# A Nanobody Against the Copper Chaperone CopZ

The target is the copper chaperone CopZ from *Veillonella*.

Target sequence: MCKDCGCGEDNGVVTKVFTVPGMMCSNCKETVEDASLGLPGVLSAEVDLPEKTATVSFDPAKVSVETITTAIEKTGFEVASVADGVHKHSHGLMGTLKRLFK

Starting nanobody: QVQLVESGGSLVQPGGSLRLSCAASGRTDSLSNMGWFRQAPGKEREFVAAIIWSIDMPNYADSAKGRFTLSRDNTKNTVYLQMNSLKPDDTAVYYCAAARRGSGYRTLENPDYWGQGTQVTVSS

Folding the sequences together gives this model.
Amino acid sequence: MCKDCGCGEDNGVVTKVFTVPGMMCSNCKETVEDASLGLPGVLSAEVDLPEKTATVSFDPAKVSVETITTAIEKTGFEVASVADGVHKHSHGLMGTLKRLFK
Amino acid sequence: QVQLVESGGSLVQPGGSLRLSCAASGRTDSLSNMGWFRQAPGKEREFVAAIIWSIDMPNYADSAKGRFTLSRDNTKNTVYLQMNSLKPDDTAVYYCAAARRGSGYRTLENPDYWGQGTQVTVSS
């Protein structure tokens, strides 16, 4: 359930989760995040090192999954898969609180 | 600390071409992104083009696609903006800008370093 209020899904912002199994350290995290954020149309990019994922939110009119994948792979790490992400602010109490405190 | 110096701004006729240069000095190994913004009189500054430093991948605003080309000199910390088919609407001060690695969030919207700007005027 969530603060999904019937809004927020395809409002010109898409979120995808890229699995990048080769990422091992904080420098890898920064490199992948920086490459993704350097693309026009990318709104956010956050790497989760334990899960080996990069969660990227973007405007699909400005940038494609293929372009993001290419940028990540140019950093030296293979993208093994891409899955749909969720825009929910709900239930992730930590996520919601983090945004508020930021 | 990084310093950015632009050059190449000039007066050109519509349809003409111009090449801008931006040289970076200092701690350039700390850059994540480098490129160009512009600001016309009475308007807000807007993104033109930038290159992702670690992978040499250029990216363009819609207004620049097809007319402008961004490139980087492999042996220098210099980027170039080749501008072709210039129109009066391209008249602006062009600023070089760069972002640090690890800034985290939308570095194209909040660059860390700015040059002083170089004037481009396209006069009909």

Nothing here was tested at the bench; the structures and every effect on binding are a model's predictions.

## Step 1: S32R/N59H/R106W

The starting design was the first parent. Residues are numbered sequentially along each chain. Three binder residues changed together. S32, in CDR1, lay against the target's D34; N59, in CDR2, rested on the target's P40; and R106, in CDR3, only grazed the target's L37 and L43. Where S32R/N59H/R106W was made, this binder's predicted affinity slipped, and the parent was kept. The model gave no reliable placement for the new side chains. Arginine's charge should suit D34, so the added bulk of arginine and histidine may have been the problem, but the three effects cannot be separated.

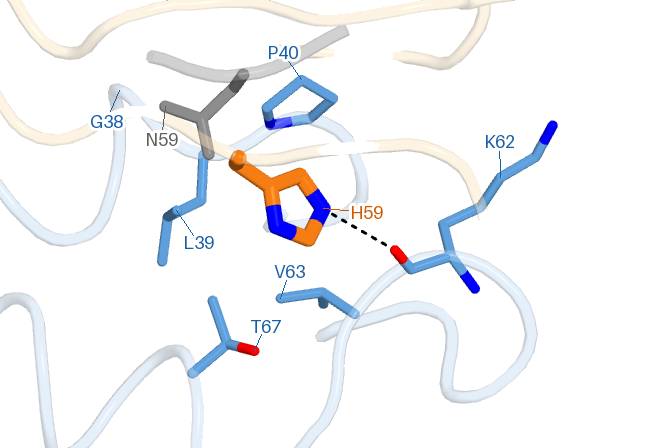
N59H in CDR2, with the old side chain in gray, the new one in orange and target residues, including P40 and K62, in blue. Only one of the repeated predictions is pictured each time, with dashes for its possible hydrogen bonds; the discussion ignores those that don't recur across predictions.

## Step 2: S103A

S103 sat in CDR3, where it made only slight contact with the target's D34. Alanine removed its hydroxyl and left a small, nonpolar side chain. One would have expected the S103A variant, compared with the parent, to bind the target more weakly, so serine stayed. No trustworthy contacts could be read for A103. Losing a polar group beside an acidic residue may have mattered, though so light a contact hardly accounts for the result.

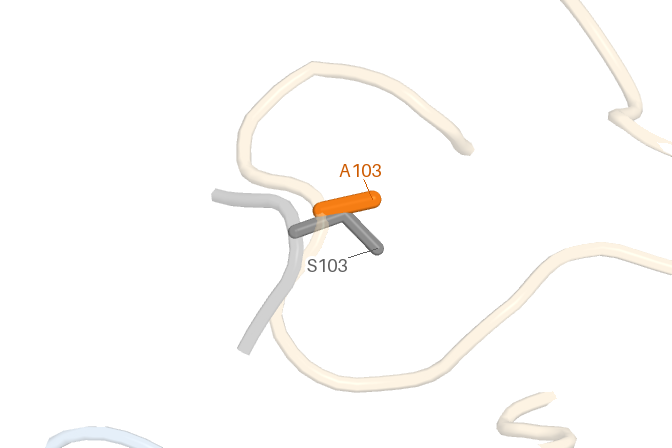
S103A in CDR3, where no target residue lies close enough to be drawn.

## Step 3: R100E

R100, also in CDR3, had no steady contact with the target. The replacement turned a positive side chain into a negative one. R100E yielded a binder that, compared to the parent, was predicted to grip the target less firmly, and it was not carried forward. The model did not place E100 dependably. The neighboring R101 paired with the target's D34, so a plausible reason is that a negative charge in this stretch of the loop was unwelcome near an acidic part of the target.

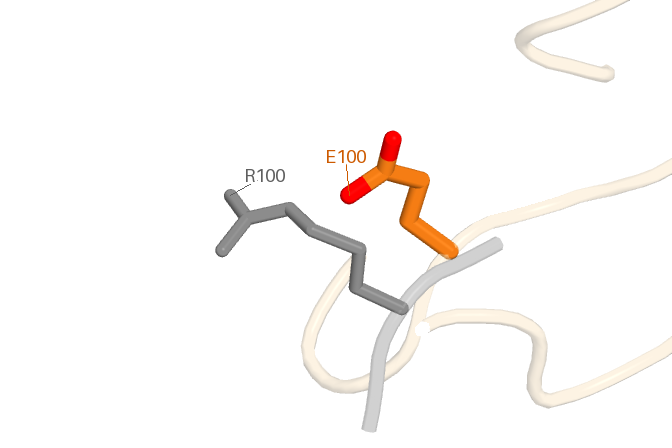
R100E in CDR3, with no target residue close enough to be drawn.

## Step 4: Y105K/L108I

Two CDR3 residues changed. Y105 lay against the target's S44, while L108 covered the target's G38 and P40. Adding Y105K/L108I to the binder was predicted to make binding no different, and the parent remained unchanged. K105 traded the S44 contact for light touches on L37 and E46. I108 stayed on G38 and P40 and added a hydrogen bond between its backbone and that of L37. Isoleucine is as greasy as leucine and similar in size, which probably let it fill the same role.

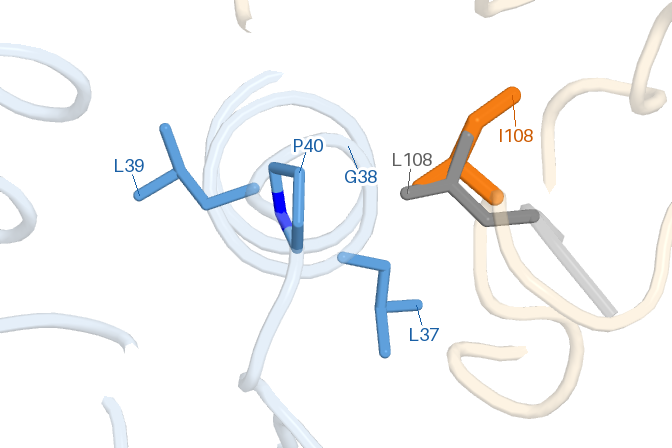
L108I in CDR3, near the target's L37, G38, L39 and P40.

## Step 5: I55G/Y105F

I55, in CDR2, packed against the target's A71, K74 and T75. Glycine took away its whole side chain. In CDR3, phenylalanine kept the aromatic ring of Y105, which touched S44, but dropped the hydroxyl. I55G/Y105F was expected to weaken binding severely, and neither replacement was kept. No dependable contacts emerged at either position. Loss of the greasy surface at 55 is a likely contributor, but this pairing does not isolate it.

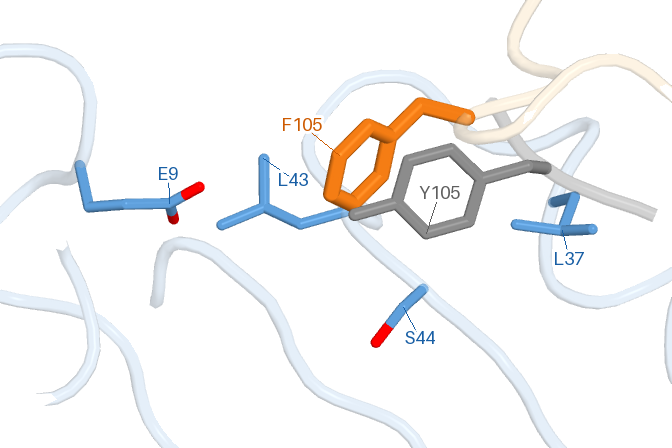
Y105F in CDR3, near the target's E9, L37, L43 and S44.

## Step 6: I55T/M57L/R101K

This step returned to I55 and its contacts with A71, K74 and T75, now offering the smaller, more polar threonine. M57, its CDR2 neighbor, packed on A71 and became leucine. R101, in CDR3, formed a salt bridge with the target's D34 and hydrogen bonds to N27 and T31; lysine kept its positive charge. Where I55T/M57L/R101K was made, this binder's predicted affinity fell sharply, and the parent stood. The new side chains had no reliable placement. Threonine's polarity may have suited the partly greasy surface around A71 poorly, but the blame cannot be divided among the three.

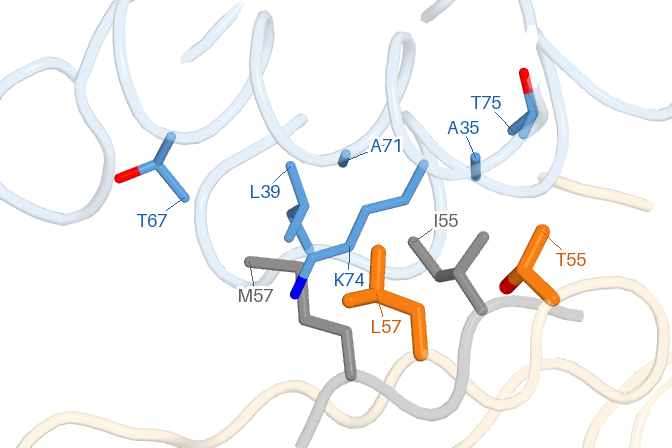
I55T and M57L in CDR2, near target residues including A71, K74 and T75.

## Step 7: T107G

T107, in CDR3, made only light contact with the target's L37, and glycine removed its side chain altogether. One would have expected the T107G variant, compared with the parent, to bind the target just as tightly; threonine was retained. G107 still brushed L37. Elsewhere, E109 gained a hydrogen bond to the backbone of G41, and G104 gained one between its backbone and that of A45. R101 lost its bond to T31 but packed on D34, and Y105 left S44. These gains and losses may roughly have balanced.

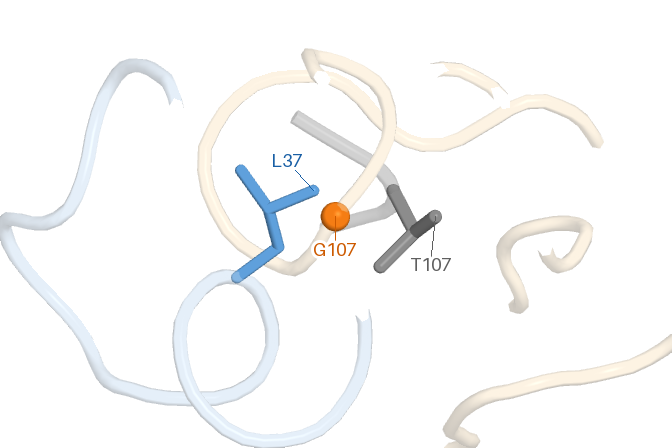
T107G in CDR3, beside the target's L37.

## Step 8: S32D/N33V/G102M

In CDR1, S32 rested on D34 and N33 lightly touched G38. In CDR3, the backbone of G102 formed a hydrogen bond to D34. The replacements brought in an acid, a greasy side chain and a long, flexible one, respectively. S32D/N33V/G102M yielded a binder that, compared to the parent, was predicted to grip the target far less firmly, so all three were dropped. None of the new residues could be placed with confidence. An aspartate facing D34 invites repulsion between like charges, though the other two changes may have done as much harm.

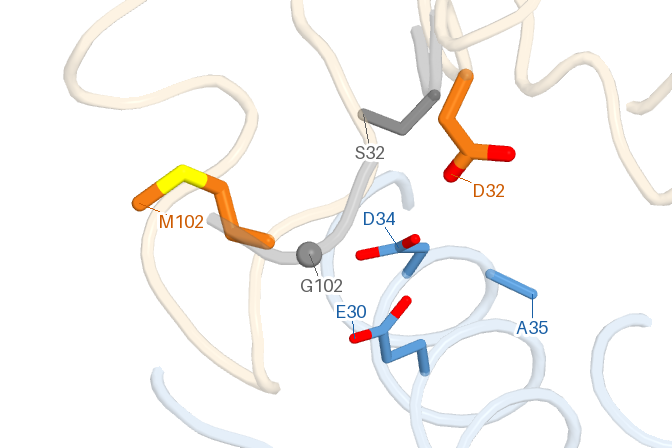
S32D and G102M laid onto the parent's pose, near the target's E30, D34 and A35.

## Step 9: I52W

I52, in CDR2, packed on the target's A35, G38 and L39. Tryptophan is also largely nonpolar, but much larger. Adding I52W to the binder was predicted to make binding far weaker, and isoleucine stayed. The model offered no firm position for W52. As this was the only change, the loss belongs to position 52, and size is the natural suspect: the space that held isoleucine probably could not take a bulky double ring.

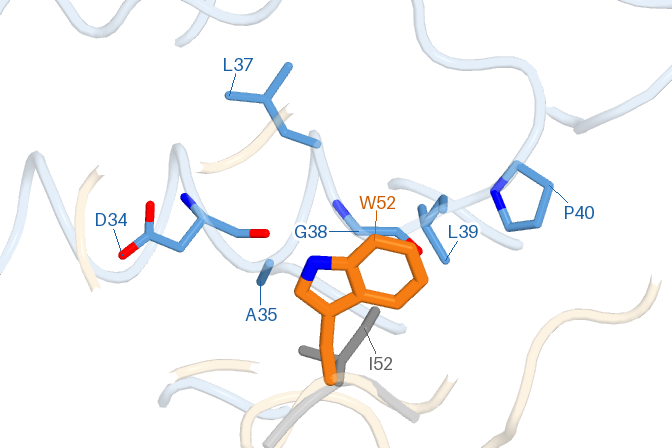
I52W laid onto the parent's pose, near target residues including A35, G38 and L39.

## Step 10: S32A/W53L/P58T

S32 still lay against D34 in the parent, while W53 and P58, both in CDR2, had no steady target contact. Their replacements were alanine, leucine and threonine. S32A/W53L/P58T was expected to improve binding, and the variant carrying all three became the new parent. A32 kept the contact with D34, and positions 53 and 58 remained without steady contacts. Elsewhere, N33 now packed on G38, M57 on T70 and T107 on L37, while R101 lost its listed bonds to N27, T31 and D34. The added packing may have outweighed those polar losses, but no single replacement can claim the credit.

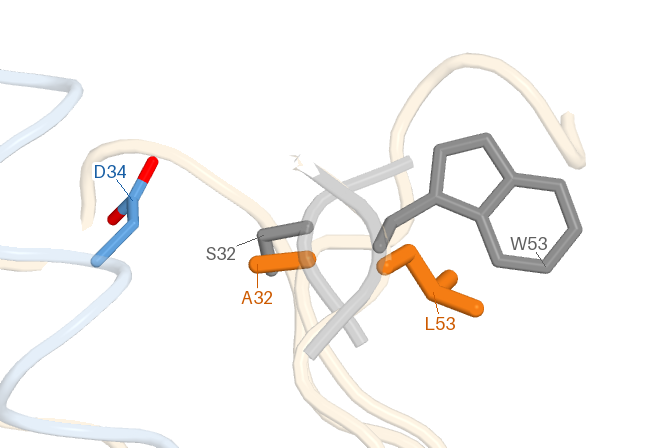
S32A and W53L, with the target's D34.

## Step 11: G102A

In the new parent, the backbone of G102 formed hydrogen bonds to both E30 and D34 on the target. Alanine adds just one methyl group. Where G102A was made, this binder's predicted affinity dropped steeply, and glycine was kept. A102 had no dependable placement. With nothing else altered, the fault lay at this position, and the likely reason is that even a small side chain crowded a place where the backbone meets the target.

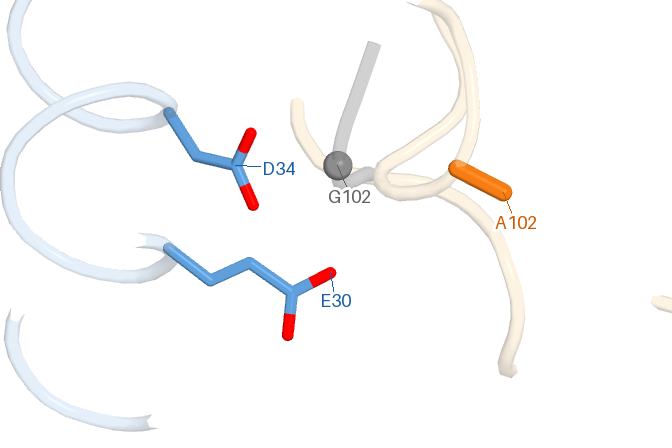
G102A laid onto the parent's pose, near the target's E30 and D34.

## Step 12: L108I

The replacement at 108 was tried again, now alone. In this parent, L108 did little more than touch L37. One would have expected the L108I variant, compared with the parent, to bind the target more tightly, and I108 was carried forward. It packed on G38 and P40 and shared a backbone-to-backbone hydrogen bond with L37. N33 gained a hydrogen bond to the backbone of D34, and E109 packed on P40, while T107 let go of L37. Isoleucine probably helped here by restoring greasy contact that leucine had made in the starting design but not in this parent.

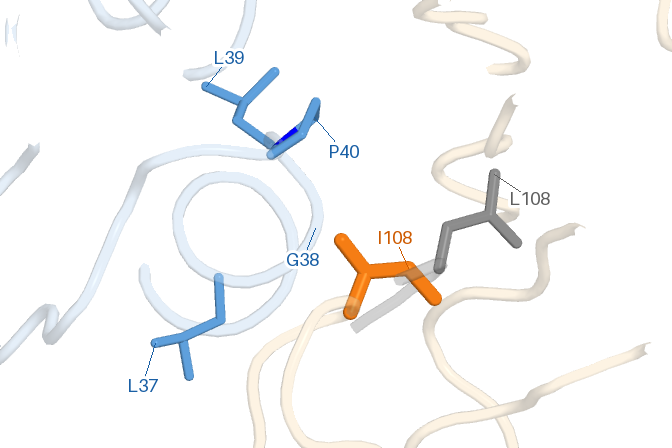
L108I in CDR3, near the target's L37, G38, L39 and P40.

## Step 13: T107V

T107 now packed on the target's L43. Valine is close to threonine in size but lacks the hydroxyl. T107V yielded a binder that, compared to the parent, was predicted to grip the target far less firmly, and threonine remained. V107 only skimmed L37. N33 lost both its packing on G38 and its hydrogen bond to the backbone of D34, and M57 came away from T70. Loss of the hydroxyl is not a sufficient reason, since glycine, which also lacks it, was tolerated in the starting design. The contacts do not show why so modest a change cost so much.

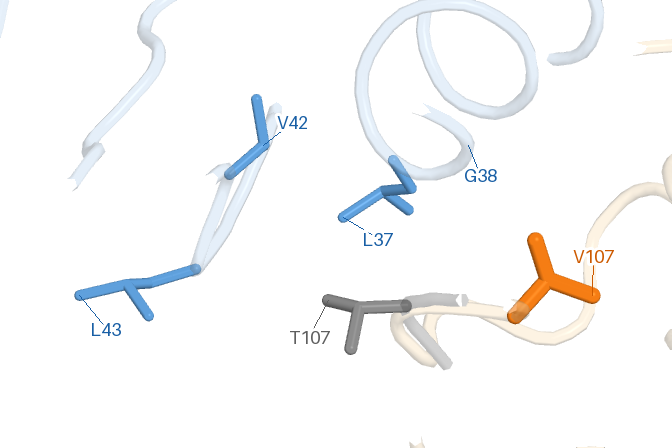
T107V in CDR3, near the target's L37, G38, V42 and L43.

## Step 14: T107G/N110S

Glycine returned at 107, removing the side chain that packed on L43. With it came N110S, also in CDR3, at a position with no steady target contact. Adding T107G/N110S to the binder was predicted to make binding tighter, and both replacements joined the parent. G107 barely met L37, and S110 reached nothing steadily. The gain appeared next door, where E109 now packed on G41. Perhaps removing the bulk at 107 let E109 sit closer, but this step alone does not separate the two changes.

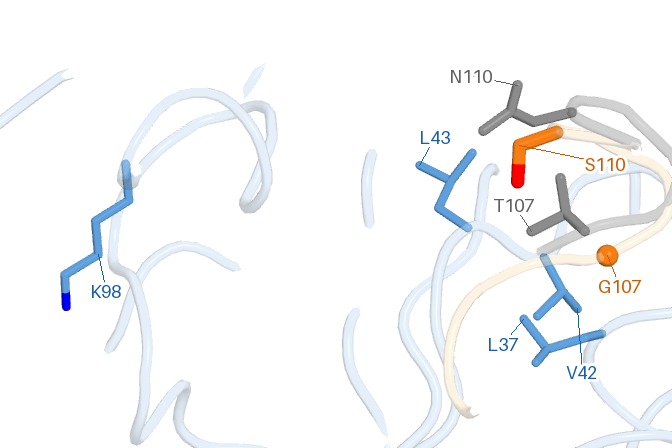
T107G and N110S in CDR3, near target residues including L37 and L43.

## Step 15: G107T

This step put threonine back at 107 and left S110 in place. The parent's G107 had only a faint contact with L37. G107T was expected to weaken binding, and glycine stayed. T107 again packed on L43, but E109 lost its packing on G41. This reversal tested position 107 by itself: with S110 present, glycine was the better choice in the prediction. The contact with L43 seemingly did not repay what was lost at G41.

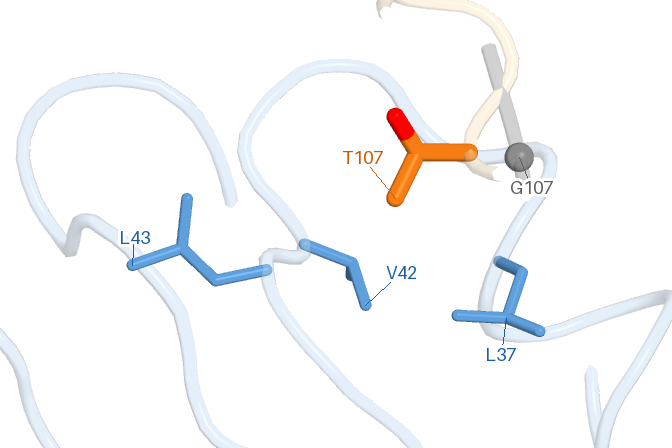
G107T in CDR3, near the target's L37, V42 and L43.

## Step 16: G104W/E109Q

G104, in CDR3, lightly touched the target's E33, L37 and A45. E109 did more: it packed on P40 and G41, formed a hydrogen bond to the backbone of G41 and made a salt bridge with K62. Where G104W/E109Q was made, this binder's predicted affinity slipped, and neither replacement was adopted. W104 packed on S44 and E46 and formed a backbone-to-backbone hydrogen bond with A45. Q109 kept only the bond to G41. Glutamine has no charge to pair with K62, a likely part of the loss, though tryptophan's share is unknown.

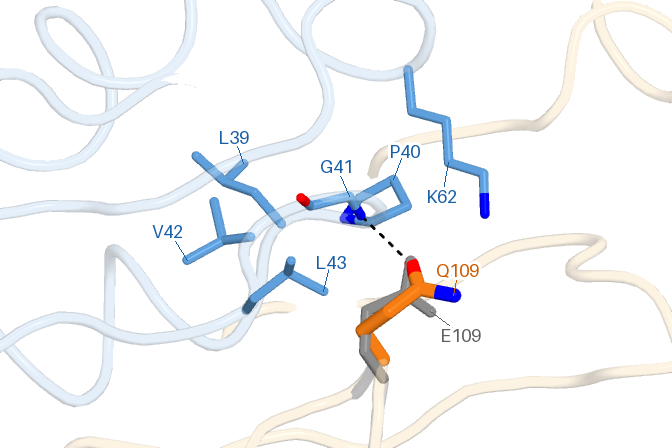
E109Q in CDR3, near target residues including P40, G41 and K62.

## The best design

The best design was the parent left standing after step 16. It carried S32A, W53L, P58T, T107G, L108I and N110S, and was predicted to bind far more tightly than the starting nanobody.

Final nanobody: QVQLVESGGSLVQPGGSLRLSCAASGRTDSLANMGWFRQAPGKEREFVAAIILSIDMTNYADSAKGRFTLSRDNTKNTVYLQMNSLKPDDTAVYYCAAARRGSGYRGIESPDYWGQGTQVTVSS

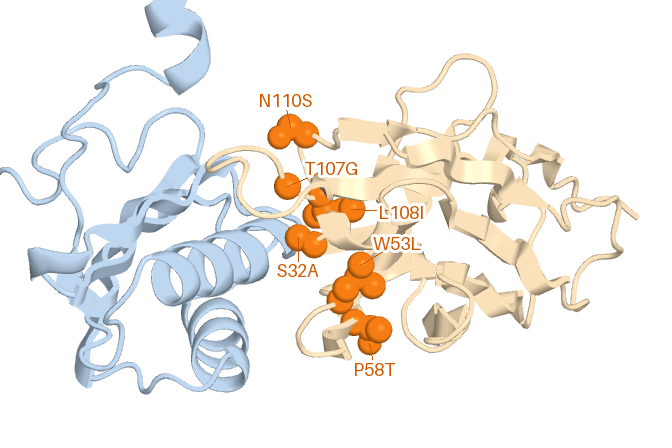
The whole final complex, with the target in pale blue, the binder in pale orange and the side chains that differ from the start as orange spheres.

## What this target wants from a binder

The predictions favor a greasy CDR2 surface of fitting size. I52 covers A35, G38 and L39, and tryptophan there was costly on its own. I55 and M57 cover the stretch around A71; glycine and threonine at 55, and leucine at 57, appeared only in losing combinations, so the case for the original residues is suggestive. N59 rests on P40, and histidine there was tried only in company.

Near the target's acidic E30 and D34, the predictions favor a small residue at 32, with alanine in the best design and arginine and aspartate only in losing sets. N33 offers polar contact with D34. Position 102 should stay glycine: alanine alone was very costly. R101 pairs with E30 in the final model, and an acid at position 100 is best avoided. S103 is also worth keeping, for reasons the contacts leave unclear.

Around L37 to G41, isoleucine at 108 supplies greasy contact; its benefit depended on the parent. Glycine at 107 was neutral at first and favorable later, whereas valine was poor. An acid at 109 suits K62, and keeping glycine at 104 is prudent, though those two positions were challenged only together. Position 105 looks more forgiving, since lysine there, alongside L108I, cost nothing noticeable. The separate contributions of W53L, P58T and N110S remain unknown.